# Mutating an antibody Fv against KhpA

KhpA is a bacterial RNA-binding protein. The site in question combined a loop bearing lysine and glutamine with neighbouring helical surface, where isoleucines lay among basic side chains.

Target sequence: MKQLIEYIVSNIVNHPESVSVSEEATEDKDTTKYLIKVDPEDVGRVIGKQGKVIKAIRQLVRIAAIQKGTRAIVDLLEDETKVAAPQEPPAESPAETSVELSTEE

Starting Fv: VH: QVQLVQSGAEVKKPGSSVKVSCKASGYTFTDHNINWVRQAPGQGLEWMGWIDPEEDYSYYNPKFKGRVTITADKSTSTAYMELSSLRSEDTAVYYCARYDEKTGLAYWGQGTTVTVSS VL: DIVMTQSPDSLAVSLGERATINCRSSQSLLSSGGNNQLEWYQQKPGQPPKLLIYKASNRASGVPDRFSGSGSGTDFTLTISSLQAEDVAVYYCFHDFDLPFTFGGGTKVEIK

Modelled complex:
């Protein structure tokens, strides 16, 4: 999963050498959180103008995780200077995340 | 018919927070992002950010530096914009607008006036 | 951030005459798909903005033929071929090319 995300992101950014993906455990042992880090110049490329790029990445990762019998959350690691929102937990609770994975693709 | 109906006018004191609602109807709420735009009296339009209600994912204009939070409630087809640590320069009309991939911001709410005064 | 500069700030035009509004972006708005990611909005007093033109030159649904958009890259023009009384408004250009999105400063159009 980690290598899949790194491959996709490295092929859409201007600074592929700065791409890294880390894993975080969640409260749900069946769910892994993947954090994408890119050069600050590439953040907009990974998101897309209305979020279409990050949405496509999330949808592909969800499908791949389901085939492995797992769940995955994908977020962009945003540095302190770019994130406007106060500390946001993941938008969905762990329980809601597990319910939503079954039908996305 | 697509319609965006916003909450009523608010008068707030400096340092408080405001939460403006935008209720959508006439389309599938999760199919389109909601953008937020504000306009101070006698001034131009200022883009604040958007939410993807399907993914529950928001992007914020860095200009607002962690003071804005944009959320959505799928069960009520309602988007929200919350602005904290209000200052007098936050006095403005706040608009929500639905994004259409072909045309951009074709549908707008009626606007919500927020007045920040002592 | 992409800076959007409109000119003039205000414009007085006689009924039936041509109005021309310019917008310049600090970076090209031409996408790799060949579309200019620029829109024009009309705002009348006390009303929300209304989409007039998308992708630099396409009229939105219900917009009269007297409105046209042109230009590419960094230089764009909104033209009202024959100004009507109901066209008194402020006009804004806007880009959705890269985050964050920005509006131009606006151009106020009045009857001479």

H: and L: mark the binder's heavy and light chains, each numbered sequentially, and unprefixed residues belong to KhpA. All structures and binding verdicts here came from computation, and none from experiment. Each candidate was made from, and compared with, the incumbent, meaning the best design so far.

## H:Tyr57Asp

Were the binder to take on H:Tyr57Asp, the prediction ran, the result would be a large loss of binding. This CDR-H2 tyrosine had rested against Ile54 and Arg58 and hydrogen-bonded to Glu78. The candidate could not be placed reliably, but a short carboxylate was probably a poor substitute for a ring covering nonpolar surface.

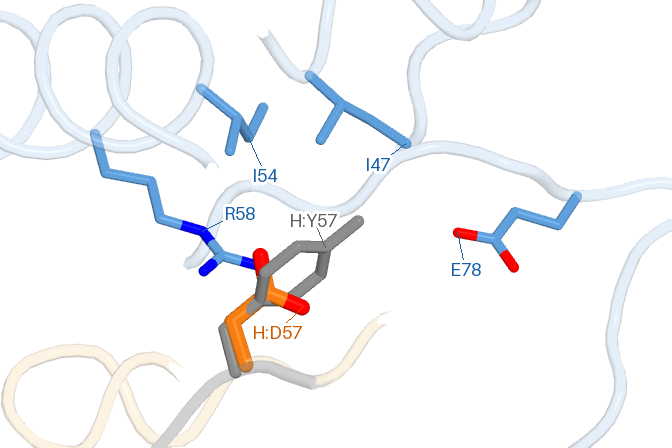
H:Tyr57Asp laid onto the earlier pose near Ile47, Ile54, Arg58 and Glu78, with the old side chain gray, the new one orange and target residues blue. Here and below, any dashes link polar atoms that lie close in one sampled model; only those that persist from model to model count as bonds in the text.

## H:Trp50Glu

Versus the incumbent, H:Trp50Glu was predicted to bind worse. The CDR-H2 indole had spanned Ile47, Lys49, Gln50 and Gly51, with a hydrogen bond to the Lys49 backbone. Glutamate formed a salt bridge with Arg62 in a different pose, which apparently did not repay the loss of that broad contact.

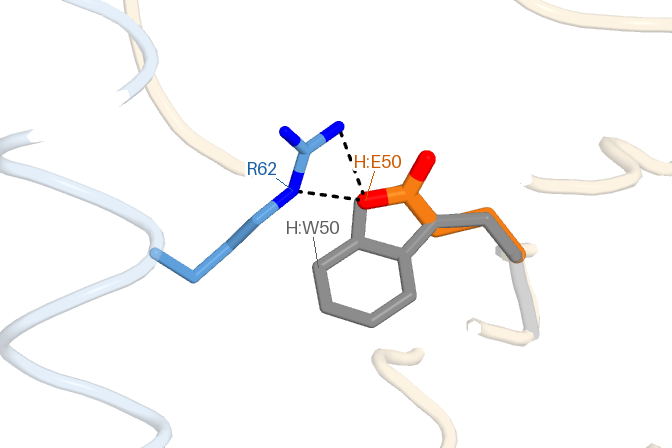
H:Trp50Glu beside Arg62, with the old binder laid onto the new pose.

## H:Glu54Asp

The computed verdict on H:Glu54Asp was essentially unchanged binding. Although the pose differed, the shorter CDR-H2 acid still lay against Lys55 and kept the salt bridge, suggesting that either length would serve. The starting design remained the incumbent.

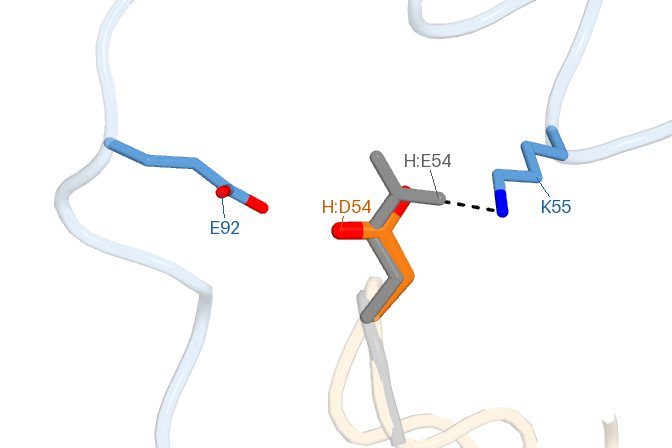
H:Glu54Asp with Lys55 and Glu92.

## H:Asn33Phe and H:Tyr57Phe

Our model estimated that H:Asn33Phe with H:Tyr57Phe diminished binding. In CDR-H1, H:Asn33 had hydrogen-bonded to both the backbone and side chain of Gln50, whereas phenylalanine could only lean on it. The pose changed, and H:Phe57 met Ile47 and Ile54 without the tyrosine's contacts to Arg58 and Glu78. Lost hydrogen bonds at either position could have been responsible.

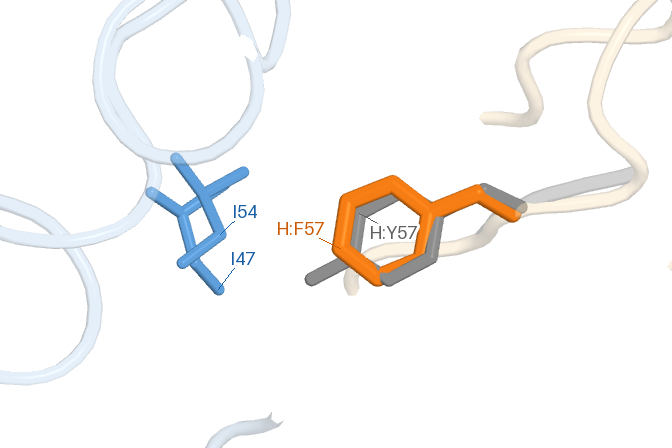
H:Tyr57Phe with Ile47 and Ile54.

## H:Asn33His and H:Glu55His

Taking on H:Asn33His and H:Glu55His would, by the calculation, bring a large loss of binding. The pair replaced the amide holding Gln50 and a CDR-H2 acid that had touched Lys55 and paired with Arg62. No trustworthy pose emerged. Removing negative charge opposite a basic helix was a plausible cause, though the two effects could not be separated.

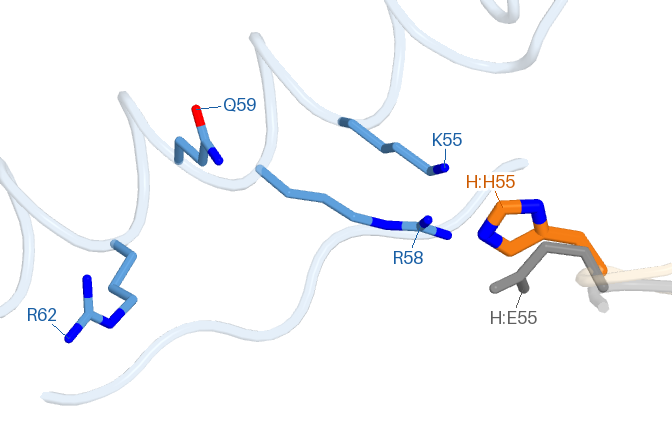
H:Glu55His with Lys55, Arg58, Gln59 and Arg62.

## H:Leu105Met and L:Ser31Asp

Against the incumbent, H:Leu105Met with L:Ser31Asp was predicted to bind better. Neither position, in CDR-H3 and CDR-L1 respectively, made a persistent target contact before or after, so contacts did not explain the gain. The pose shifted, and altered loop packing or added negative charge may have contributed. Both mutations were carried forward.

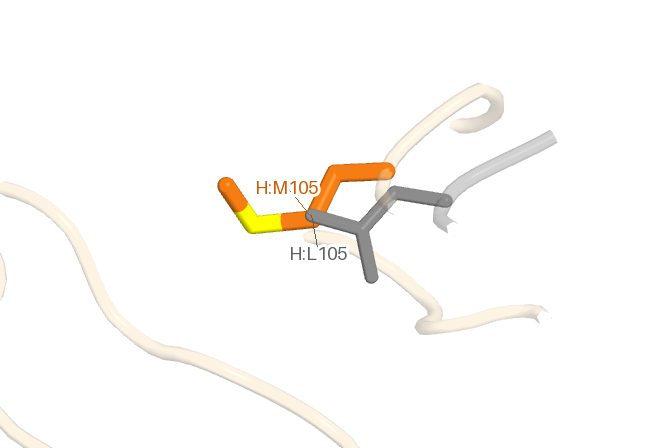
H:Leu105Met, with no target residue close enough to draw.

## L:Phe97Leu

The modelled verdict on L:Phe97Leu was about the same binding, and the mutation was not kept. Both side chains at this CDR-L3 position only grazed Lys49, albeit in different poses, so the ring seemed to offer little that leucine could not.

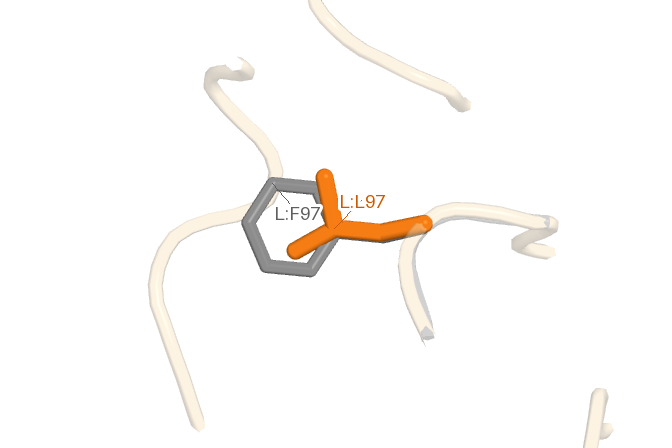
L:Phe97Leu, with no target residue near enough to appear.

## H:Tyr99Ser

Our model estimated that H:Tyr99Ser weakened binding. In the incumbent, this CDR-H3 tyrosine hydrogen-bonded to Lys49 and lay against Gln50. Serine made a hydrogen bond to Gln50 in a different pose, but was probably too small to engage both loop residues at once.

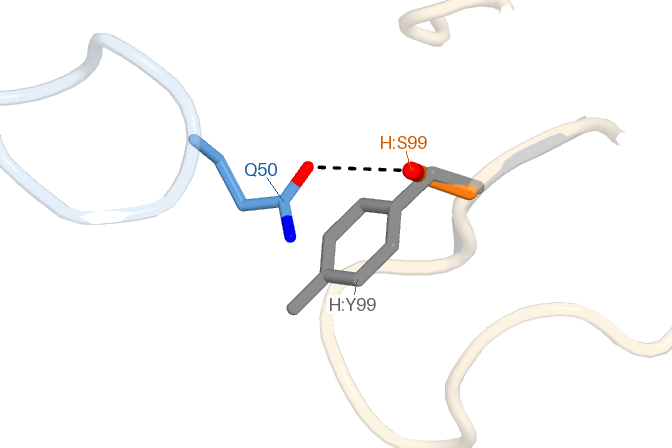
H:Tyr99Ser beside Gln50.

## H:Asp52Lys and H:Tyr99Trp

Were the binder to adopt H:Asp52Lys and H:Tyr99Trp, the expected result would be a severe loss of binding. H:Asp52 in CDR-H2 had formed a salt bridge with Lys55, so lysine there probably set like charges against each other. Tryptophan also added bulk beside Lys49 and Gln50 and removed the tyrosine hydroxyl. The candidate had no dependable pose, and neither mutation could be blamed alone.

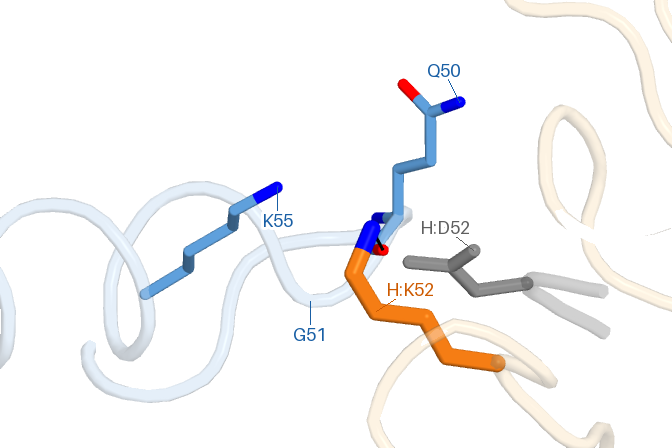
H:Asp52Lys with Gln50, Gly51 and Lys55.

## H:Tyr59Val and H:Glu101Asp

Versus the incumbent, H:Tyr59Val with H:Glu101Asp bound better in the prediction. Valine in CDR-H2 kept the tyrosine's contact with Ile47, and aspartate in CDR-H3 kept the packing and salt bridge with Lys52. The pose changed, and shorter side chains may have allowed a snugger fit, but the unchanged partners left the reason open. This candidate became the incumbent.

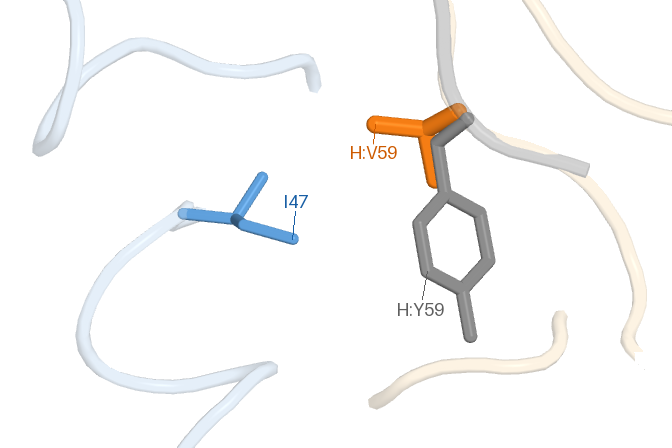
H:Tyr59Val beside Ile47.

## L:Phe101Glu

The computed verdict on L:Phe101Glu was improved binding. The CDR-L3 phenylalanine had scarcely reached Gln50, whereas glutamate hydrogen-bonded to it. A carboxylate is a good acceptor for a glutamine amide, which likely explained part of the gain. The pose also shifted, and H:Glu54 gained packing against Lys55. The mutation was carried forward.

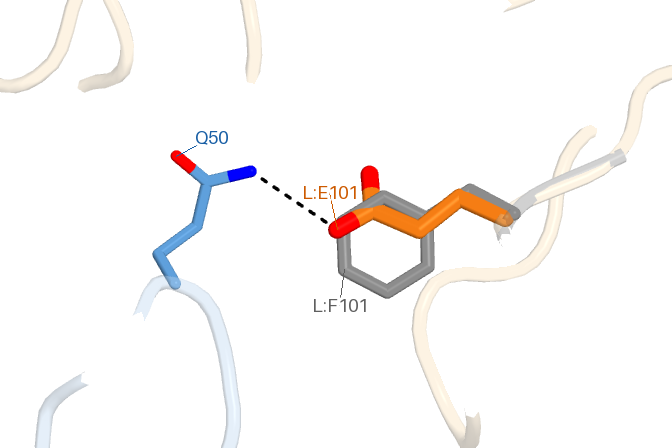
L:Phe101Glu beside Gln50.

## H:Asp56Ile and H:Tyr99Leu

Our model estimated that H:Asp56Ile with H:Tyr99Leu sharply diminished binding. The CDR-H2 position had no lasting target contact with either residue. Leucine still touched Gln50 but gave up the tyrosine's hydrogen bond and packing with Lys49, and in the shifted pose L:Asp96 lost its salt bridge to that lysine. A loosened hold on Lys49 seemed the likely cause, though removing the charge of H:Asp56 may also have mattered.

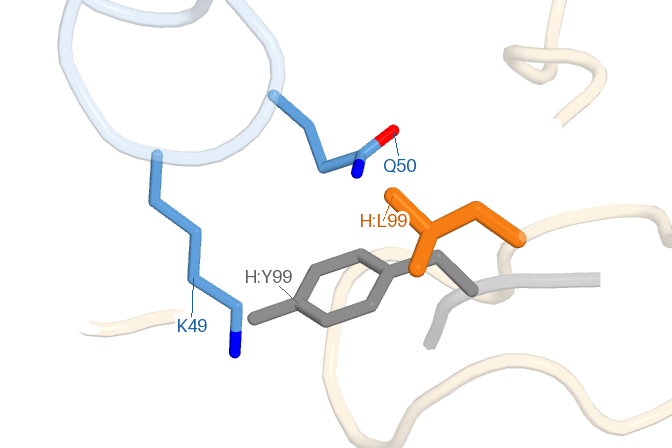
H:Tyr99Leu with Lys49 and Gln50.

## H:Asn33Thr and H:Glu55Asp

Had the binder taken on H:Asn33Thr and H:Glu55Asp, the predicted result would have been a loss of binding. Threonine kept a hydrogen bond to Gln50 but not the one to its backbone. Aspartate merely brushed Lys55 and Arg58 and no longer paired with Arg62, while H:Asp52 lost its packing on Lys55 as the pose shifted. Both replacements may have lacked reach.

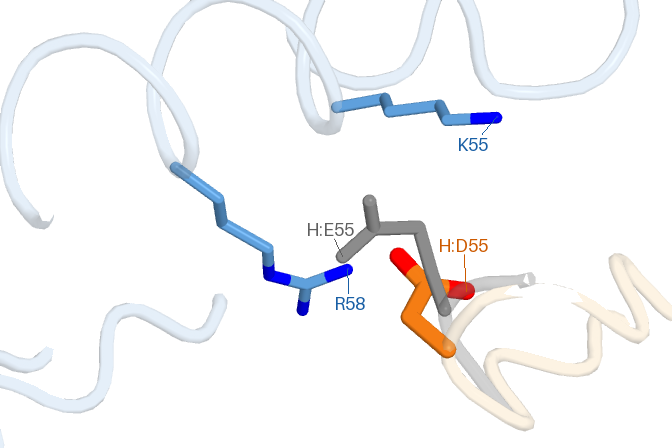
H:Glu55Asp with Lys55 and Arg58.

## H:Asn33His and H:Tyr57Trp

Compared with the incumbent, H:Asn33His with H:Tyr57Trp was predicted to bind far worse. Histidine preserved the hydrogen bonds to Gln50, packed against it and also bonded to Lys55. Tryptophan kept Ile54 but exchanged Arg58 for Ile47. In the shifted pose L:Leu99 gained contact with Gly44, but H:Glu54 lost its salt bridge to Lys55, and neither it nor H:Glu55 still packed there. The larger rings may have displaced the acidic loop, at a cost the new contacts did not cover.

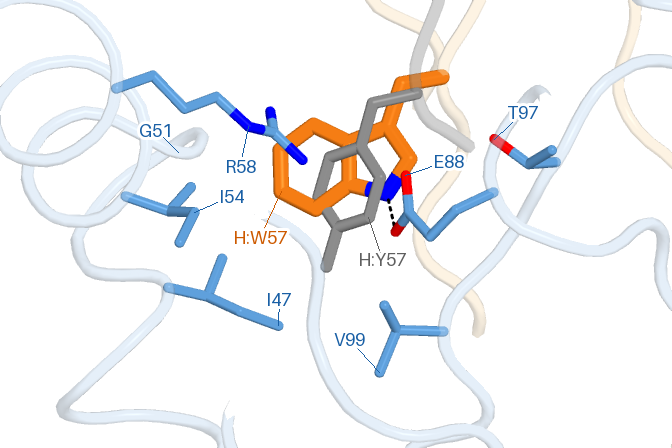
H:Tyr57Trp among target residues including Ile47, Gly51, Ile54 and Arg58.

## H:Ser58Thr

The predicted verdict on H:Ser58Thr was roughly unchanged binding, so the incumbent stood. This CDR-H2 serine had only skimmed Lys82, Val83 and Ala84, and threonine, in a different pose, made no consistent contact. Those glancing contacts apparently counted for little.

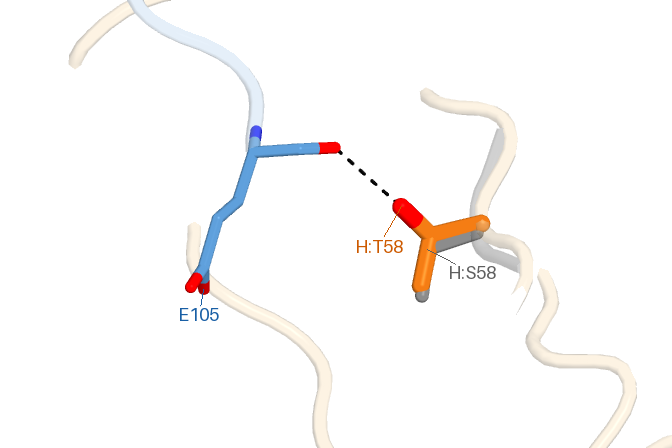
H:Ser58Thr with the target's Glu105.

## The resulting design and what KhpA asked of it

The best design carried H:Tyr59Val, H:Glu101Asp, H:Leu105Met, L:Ser31Asp and L:Phe101Glu. It was predicted to bind far better than the start, with a confidently modelled interface.

Final Fv: VH: QVQLVQSGAEVKKPGSSVKVSCKASGYTFTDHNINWVRQAPGQGLEWMGWIDPEEDYSVYNPKFKGRVTITADKSTSTAYMELSSLRSEDTAVYYCARYDDKTGMAYWGQGTTVTVSS VL: DIVMTQSPDSLAVSLGERATINCRSSQSLLDSGGNNQLEWYQQKPGQPPKLLIYKASNRASGVPDRFSGSGSGTDFTLTISSLQAEDVAVYYCFHDFDLPETFGGGTKVEIK

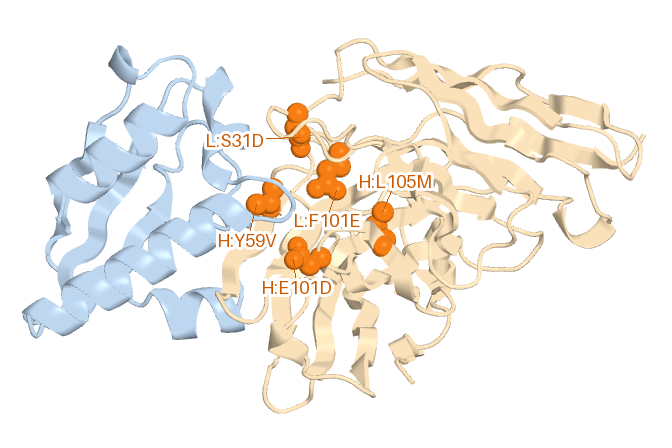
The final complex, with KhpA pale blue, the binder pale orange and side chains that differ from the start as orange spheres.

The predictions favored surrounding the Lys49–Gln50 loop with polar partners. Gln50 hydrogen-bonded to H:Asn33, H:Asn35 and L:Glu101, the last being the only gain traced to a single mutation. Lys49 was held by H:Tyr99, L:Gln37 and L:Asp96.

Opposite the basic helix they favored acids: H:Asp101 for Lys52, H:Asp52 and H:Glu54 for Lys55, and H:Glu55 for Arg62. Either acid served at H:54, whereas H:55 may have needed glutamate's length. For packing they favored H:Trp50 over Ile47, Gln50 and Gly51, and H:Tyr57 over Ile54 and Arg58, with the aliphatic H:Val59 and L:Leu99 sufficient beside Ile47.

They argued against trading H:Trp50 or H:Tyr57 for an acid, even on so basic a site, and against shrinking H:Tyr99. Every candidate that altered H:Asn33, H:Asp52 or H:Glu55 also fared worse, although each carried a second mutation. Overall, the predictions favored keeping the well-seated rings and salt bridges, and adding a polar partner where a nonpolar side chain had been making little contact.